Substitutions in a nanobody against a VapC family toxin

The target was a type II toxin-antitoxin system VapC family toxin from a Deltaproteobacteria bacterium: MVVLDTCAWLWMCSESTKLSRAAREAITREQRHDGLVVSIISAWEIAKLVQKAKLSFSIPCSEWIEGAVRADGVTMHPLTPEICVESTELPGVFHGDPADQLIVATARLLGAPVVTGDRKIRDYAHVATLW

The starting nanobody, numbered sequentially along its chain: QVQLVESGGGLVQAGGSLRLSCTASGRTFGTLGFAWFRQAPGKERDRVSAISGGLSIPWYHDSVKGRFTISRDNAKNTVYLQMNSLKPEDTAVYYCAAEEVGLTDSGSGYQYWGQGTQVTVSS

The predicted pose of the binder on its target:
């Protein structure tokens, strides 16, 4: 089981070369076991990037998100009250934005690593990462 | 650089079918999103159908939903538009366009365009 951060999910669904080799191998392995977890906050982040004209798709954003949540091996994880509280009580110092905090909290409560190229998450001592 | 070449246009009677092809040359085909646009004389260019890169998620404008089918064949670097139950109002020049998904500073736009293929539907 792995948690994908927003960019890792985006690049997996787009078959982008921006995924590292280790991330691609981990994703392929976990797909066979339905072991890819994506926080629902990542769907919001993608919609925000489209709103800000920082990301575009050949299809409407809503259609892309509906297809991407059904990607092979992916389970969308809700923002439970427990995750919300954990995200504000992360041990040590974490420099990520609120969406990163929710993703890290999700991974910590699941006992799963985060697939991420984001240095702020990779440098955080209290969650395992893959990249 | 990606180059797009459309084919399959022509004259067809109402109720008939045509299959448009868009062959891409150049870099990575599978990561490109594709769209078909059409433009009738004196009208604005409209997006008719699209297919995402990677997952190949299709989309259709309401005016063609149920009649047109977009698909892609990665082995042939080709995107297809199967057009069934054609109507005179489908008469237009059809353009293939392509876009790489990515984070950008300037927003979106289809970066690559074909020259277009004429579709004429007679009553």
């Amino acid at each position: 089981m792995v948690v994908l951060d927003t960019c890792a999910w985006l690049w997996m669904c787009s078959e982008s070369t921006k995924l590292s080799r280790a991330a691609r191998e981990a994703i392929t392995r976990e797909q066979r076991h339905d072991g890819l977890v994506v926080s629902i906050i990542s769907a919001w982040e993608i919609a925000k990037l489209v709103q800000k004209a920082k990301l575009s798709f050949s299809i409407p954003c809503s259609e892309w998100i509906e297809g991407a949540v059904r990607a092979d091996g992916v389970t969308m994880h809700p923002l439970t009250p427990e995750i919300c509280v954990e995200s504000t009580e992360l041990p040590g110092v974490f420099h990520g934005d609120p969406a990163d905090q929710l993703i890290v909290a999700t991974a910590r409560l699941l006992g799963a690593p985060v697939v991420t190229g984001d240095r702020k998450i990779r440098d955080y001592a209290h969650v395992a990462t893959l990249w | 650089q990606v180059q797009l070449v459309e084919s399959g246009g022509g004259l067809v009677q109402a109720g008939g079918s045509l299959r448009l092809s868009c062959t891409a040359s150049g870099r990575t085909f599978g990561t490109l999103g594709f769209a078909w646009f059409r433009q009738a004389p004196g009208k604005e260019r409209d997006r008719v159908s699209a297919i995402s890169g990677g997952l190949s998620i299709p989309w259709y404008h309401d005016s063609v939903k149920g009649r047109f089918t977009i698909s892609r064949d990665n082995a042939k670097n080709t995107v297809y538009l199967q057009m069934n139950s054609l109507k005179p109002e489908d008469t237009a020049v059809y353009y293939c366009a392509a876009e790489e998904v990515g984070l950008t500073d300037s927003g979106s736009g289809y970066q690559y365009w074909g020259q277009g293929t004429q579709v004429t539907v007679s009553s």

All structures and outcomes here are computed predictions, and none was confirmed by experiment.

Round 1. G33->S and F34->L in CDR1 were combined with I57->L in CDR2. Binder G33 and F34 had only grazed target S58, while I57 had packed against target I59, W64 and G67. The variant was a far poorer predicted binder than the starting design, which remained the baseline. It had no reliable pose, and the loss could not be assigned to any single substitution.

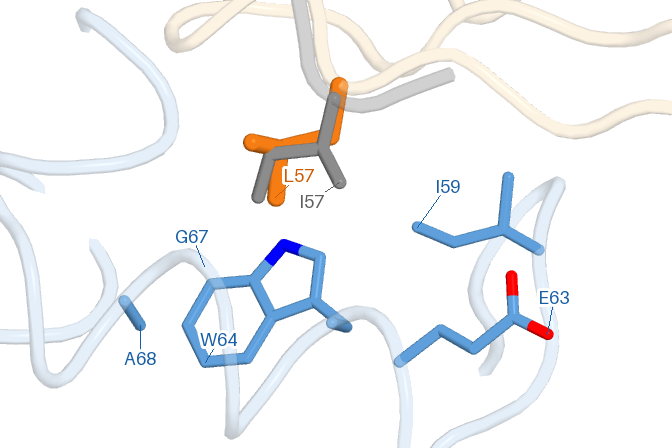
I57->L near target I59, W64 and G67, with the old side chain gray, the new one orange and target residues blue. Throughout, dashed lines are the polar contacts of just the one model drawn; the text goes by what most predictions agree on, which may be fewer bonds.

Round 2. T31->Y in CDR1 and V101->N in CDR3 replaced residues that had rested on target E15 and on target S14 and F57, respectively. The pair was predicted to be harmful and was dropped. Binder Y31 lay against target S16, and N101 merely brushed target S56. A polar amide was probably a poor replacement for valine beside an aromatic ring, although the tyrosine may also have contributed.

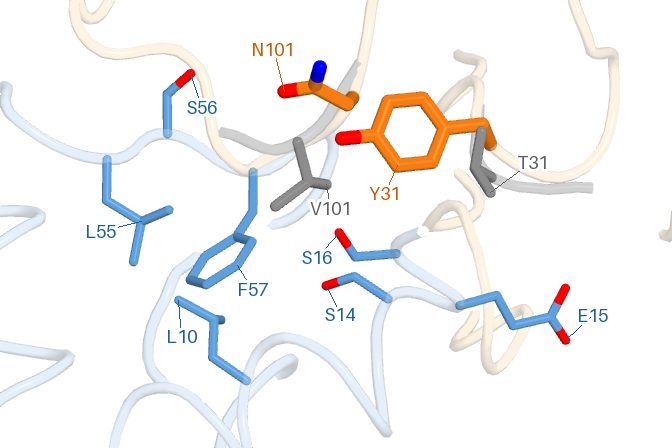
V101->N and T31->Y with target S14, E15, S16, S56 and F57.

Round 3. G102->T added a side chain in CDR3, where the glycine had lightly touched target W11, K54, L55 and S56. This design outperformed the baseline in silico and replaced it. The threonine made only faint contacts, now including target K18. Binder E99 gained a hydrogen bond to the backbone of target F57, while binder I57 lost target W64. Threonine's own contacts explained little, but its branched side chain may have steadied the loop.

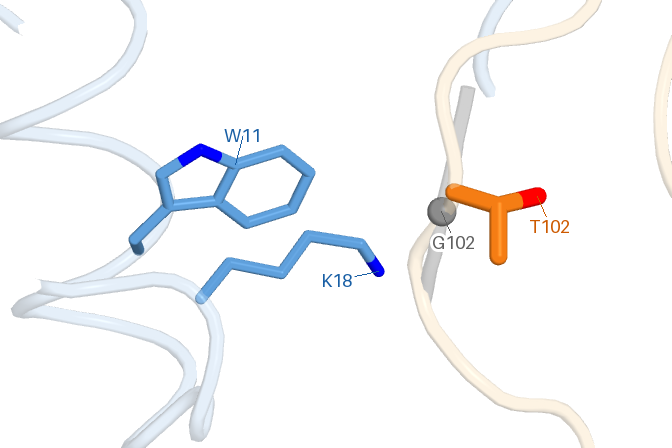
G102->T beside target W11 and K18.

Round 4. I57->L in CDR2 was paired with L103->I in CDR3. Binder I57 had packed on target I59 and G67, and L103 on target W11 and L55. The result was a better predicted binder, and both substitutions were carried forward. Binder L57 kept the same partners, while I103 retained target W11 and exchanged target L55 for L10 and L49. Binder L55 also reached target A68, and binder G109 formed a backbone hydrogen bond to target S56. Isoleucine's branching may have suited the hydrophobic patch around W11, though neither substitution was tested alone.

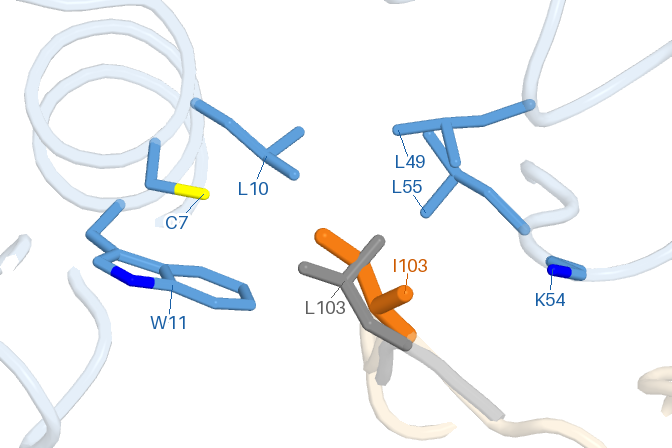
L103->I among target L10, W11, L49 and L55.

Round 5. L55->V in CDR2 came with S108->D in CDR3. Binder L55 had packed on target C13 and A68 and shared a backbone hydrogen bond with C13. Binder S108 had leaned on target L55 and hydrogen-bonded to S56. By the model, the variant was much less likely to bind, and it was discarded. No dependable pose emerged. Valine may have been too short, or aspartate's charge too costly to bury beside a leucine.

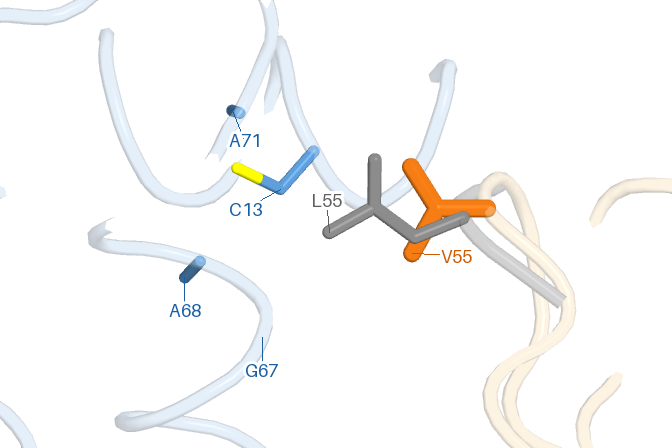
L55->V near target C13, A68 and A71.

Round 6. G53->N, G54->I and W59->S all altered CDR2. The glycines had skimmed target C13 and S14, with G54 also near E15, and the tryptophan had covered target I59 and P60. Together they were predicted to be severely damaging, so the baseline stood. The complex could not be modelled with confidence. Crowding at the glycines and removal of a broad aromatic surface were both plausible causes.

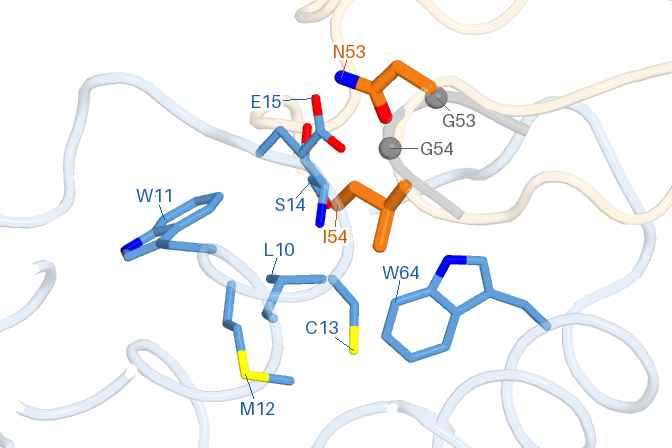
G54->I and G53->N laid onto the baseline's pose, near target C13, S14 and E15.

Round 7. CDR3 received I103->K, S108->F and G109->Y. Binder I103 had sat against target L10, W11 and L49, S108 had touched target L55, and both S108 and G109 had hydrogen-bonded to target S56. The variant underperformed badly in silico and was set aside, with no credible pose. Lysine would have brought a charge into a hydrophobic patch, and the aromatic rings may not have fitted where small residues had been.

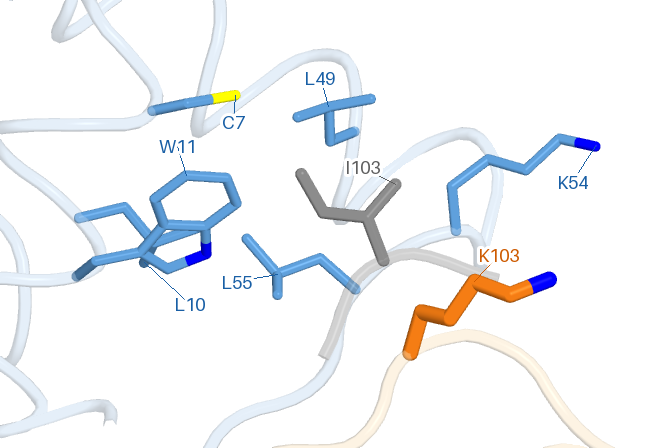
I103->K with target L10, W11 and L49.

Round 8. G30->S and G33->S placed serines in CDR1. Binder G30 had made glancing contact with target S14 and E15, and G33 with target S58. The pair was predicted to be advantageous and entered the baseline. Binder S30 hydrogen-bonded to target E15, and S33 to the backbone of target F57. Elsewhere, binder L55 gained target W64 while binder L57 left G67. Small hydroxyl groups probably reached polar partners without crowding them. With G33->S and I57->L now both accepted, F34->L became the main suspect for round 1, although the background had changed.

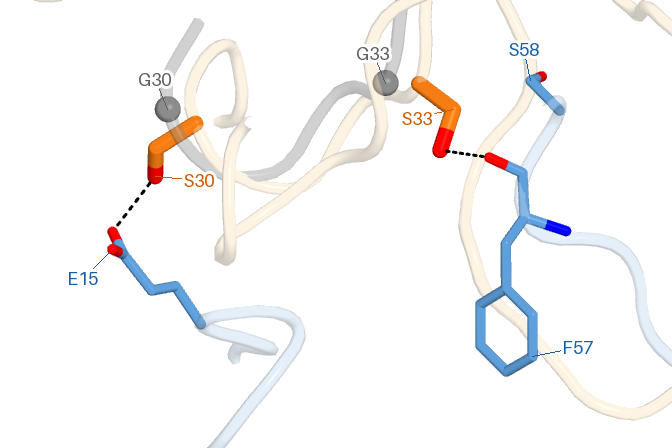
G30->S and G33->S with target E15, F57 and S58.

Round 9. G109->P changed a CDR3 glycine that by then had no consistent contact with the target. The variant was a poorer predicted binder and was not kept. Proline only grazed target S56, while binder S108 lost its backbone hydrogen bond to target A53 and binder S33 its bond to target F57. The rigid ring may have distorted the loop, suggesting that a residue can matter without touching the target.

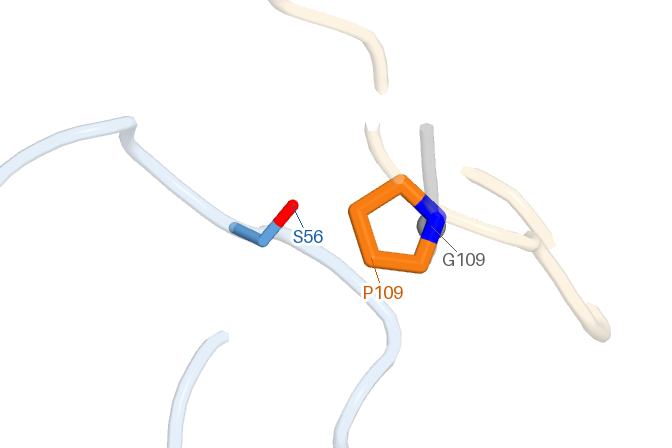
G109->P beside target S56.

Round 10. G107->A added a methyl group to a CDR3 residue that had just brushed target A53. It was predicted to be very harmful, leaving the baseline unchanged. The alanine made a backbone hydrogen bond with A53 and packed on target L55. However, binder S33, S52 and L55 lost their contacts with target F57, I59 and W64, respectively. The local gain may have shifted the rest of the nanobody out of its fit.

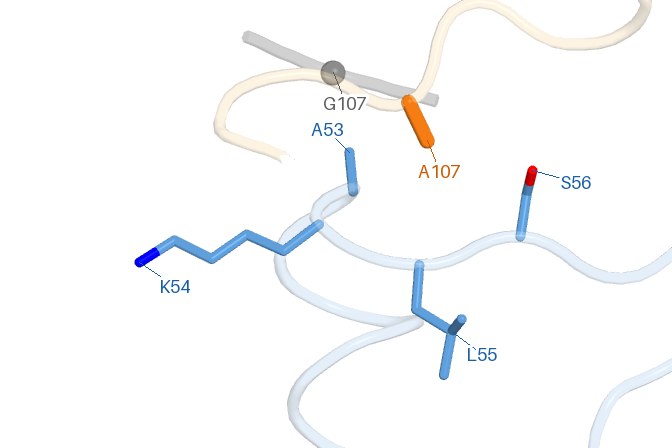
G107->A near target A53 and L55.

Round 11. G107->A returned alongside S108->T. Binder G107 had lain near target A53, while S108 had shared a backbone hydrogen bond with A53 and packed on target L55. This variant also underperformed in silico, though less severely than alanine alone, and was dropped. Binder A107 took over those contacts, and T108 made no lasting ones. Binder D105 lost its salt bridge to target K54. Both alanine variants suggested that the loop preferred glycine here, but the contacts did not explain why threonine softened the loss.

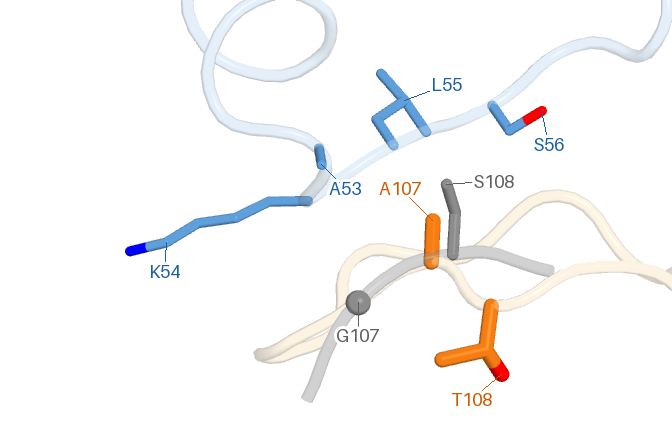
G107->A and S108->T with target A53, K54, L55 and S56.

Round 12. S33->H in CDR1 accompanied G54->Y in CDR2. The serine had hydrogen-bonded to the backbone of target F57, and the glycine had skirted target C13, S14 and E15. The model rated the variant far less likely to bind, and the baseline was retained. No trustworthy pose was found. Either ring may have been too large for a position so close to the target.

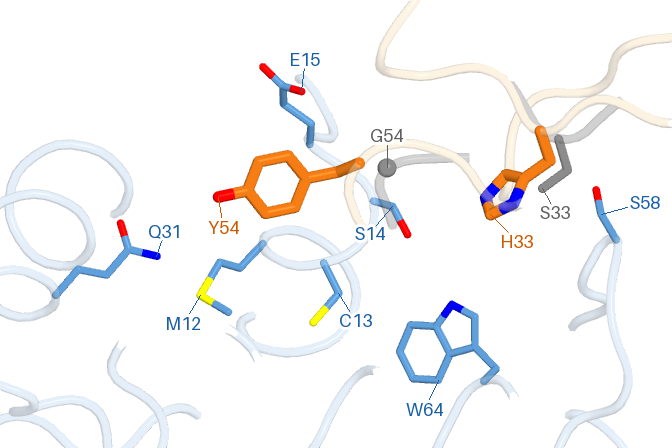
G54->Y and S33->H near target C13, S14, E15 and S58.

Round 13. E99->H replaced a CDR3 glutamate that had hydrogen-bonded to target S56 and S58. The substitution was predicted to be damaging and was rejected. Histidine kept a bond to S58 and packed on target F57, but lost the bond to S56. Binder S33, S52 and L55 also lost contacts. A flexible carboxylate probably matched this serine-rich loop better than a ring did.

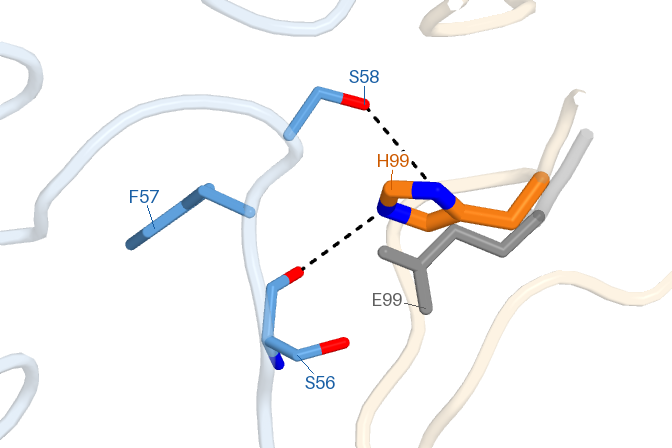
E99->H beside target S56, F57 and S58.

Round 14. T31->S, S52->T and Y110->F made one conservative change in each CDR. Binder T31 had packed on target E15 and S52 on target I59, while Y110 had both packed on and hydrogen-bonded to target S58. The combination was predicted to be helpful and became the baseline. Binder S31 touched the target only lightly, T52 stayed on I59, and F110 rested on S58 without the bond. Binder L57 regained target G67, while binder S33 lost its bond to target F57 and binder L55 left W64, so those contacts seemed dispensable. Threonine's extra methyl may have improved the fit against I59, but the contacts offered no clear explanation.

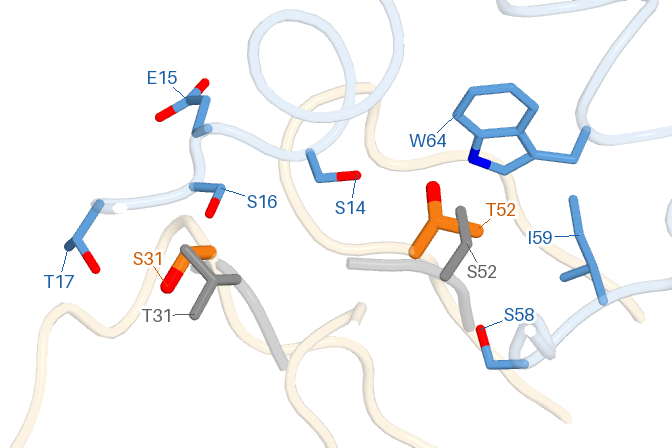
S52->T and T31->S with target S14, E15, S16 and I59.

Round 15. E99->W and V101->F put aromatic residues into CDR3. The glutamate had hydrogen-bonded to the backbone of target S58, and the valine had packed on target L10, S14 and F57. The variant was a much poorer predicted binder and was not adopted. Binder W99 lay on S58 without the bond, while F101 added contacts with target W11 and L55. The wider packing apparently did not offset the lost polar interaction or the added bulk.

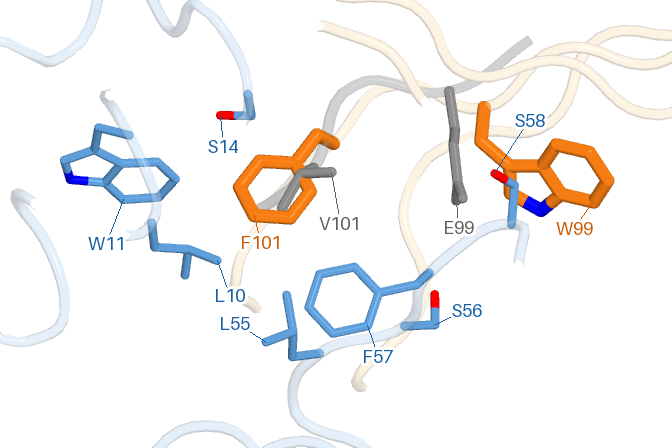
V101->F and E99->W with target L10, W11, L55, F57 and S58.

Round 16. A50->D and G54->E in CDR2 were joined by G107->P in CDR3. Binder A50 had packed on target S58, G54 had grazed target C13, S14 and E15, and G107 had brushed target A53. The set underperformed heavily in silico and was discarded. It gave no convincing pose. Burying an aspartate, placing a glutamate near target E15 or stiffening CDR3 could each have been responsible.

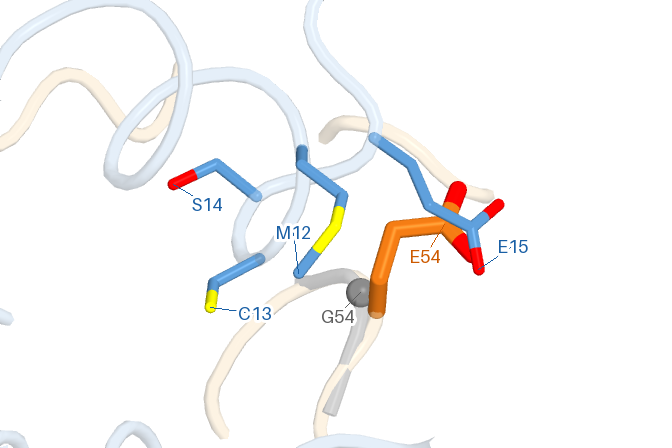
G54->E laid onto the baseline's pose, near target C13, S14 and E15.

The best design was the baseline from round 14, which carried G30->S, T31->S, G33->S, S52->T, I57->L, G102->T, L103->I and Y110->F. It was a far better predicted binder than the starting nanobody, with a confidently modelled interface.

Its sequence was: QVQLVESGGGLVQAGGSLRLSCTASGRTFSSLSFAWFRQAPGKERDRVSAITGGLSLPWYHDSVKGRFTISRDNAKNTVYLQMNSLKPEDTAVYYCAAEEVTITDSGSGFQYWGQGTQVTVSS

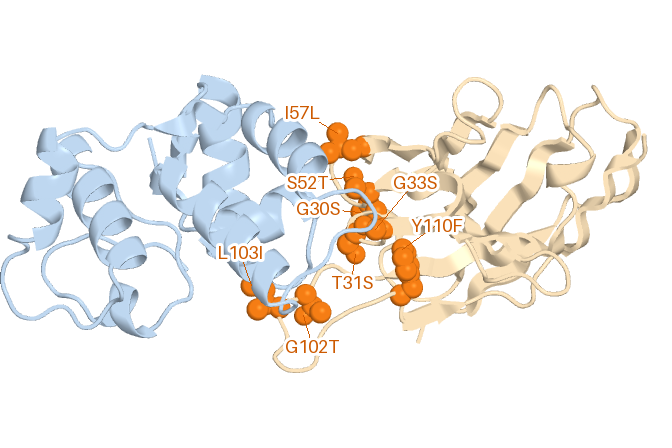
The final complex, with the target pale blue, the binder pale orange and side chains that differ from the start as orange spheres.

Against this target, the predictions favored moderately sized hydrophobic side chains on the nonpolar patches. Binder I103 met target L10, W11 and L49, and binder V101 met target L10, S14 and F57. In CDR2, binder L55 packed on target C13 and A68, while T52, L57 and the aromatic W59 gathered around target I59.

Around that packing, the favored design placed polar partners: binder S30 for target E15, D105 for target K54, S108 for target S56, and E99 and framework R47 for the backbone of target S58. Binder L55 and T104 added backbone hydrogen bonds to target C13 and K54.

The predictions favored keeping glycine at binder positions 107 and 109 and glutamate at 99. Less certainly, since these changes came in groups, they argued against side chains at binder 53 and 54, charge at 50, 103 or 108, rings at 33, and a polar or bulky residue at 101. Small changes fared best, and extra contacts alone did not make a better predicted binder.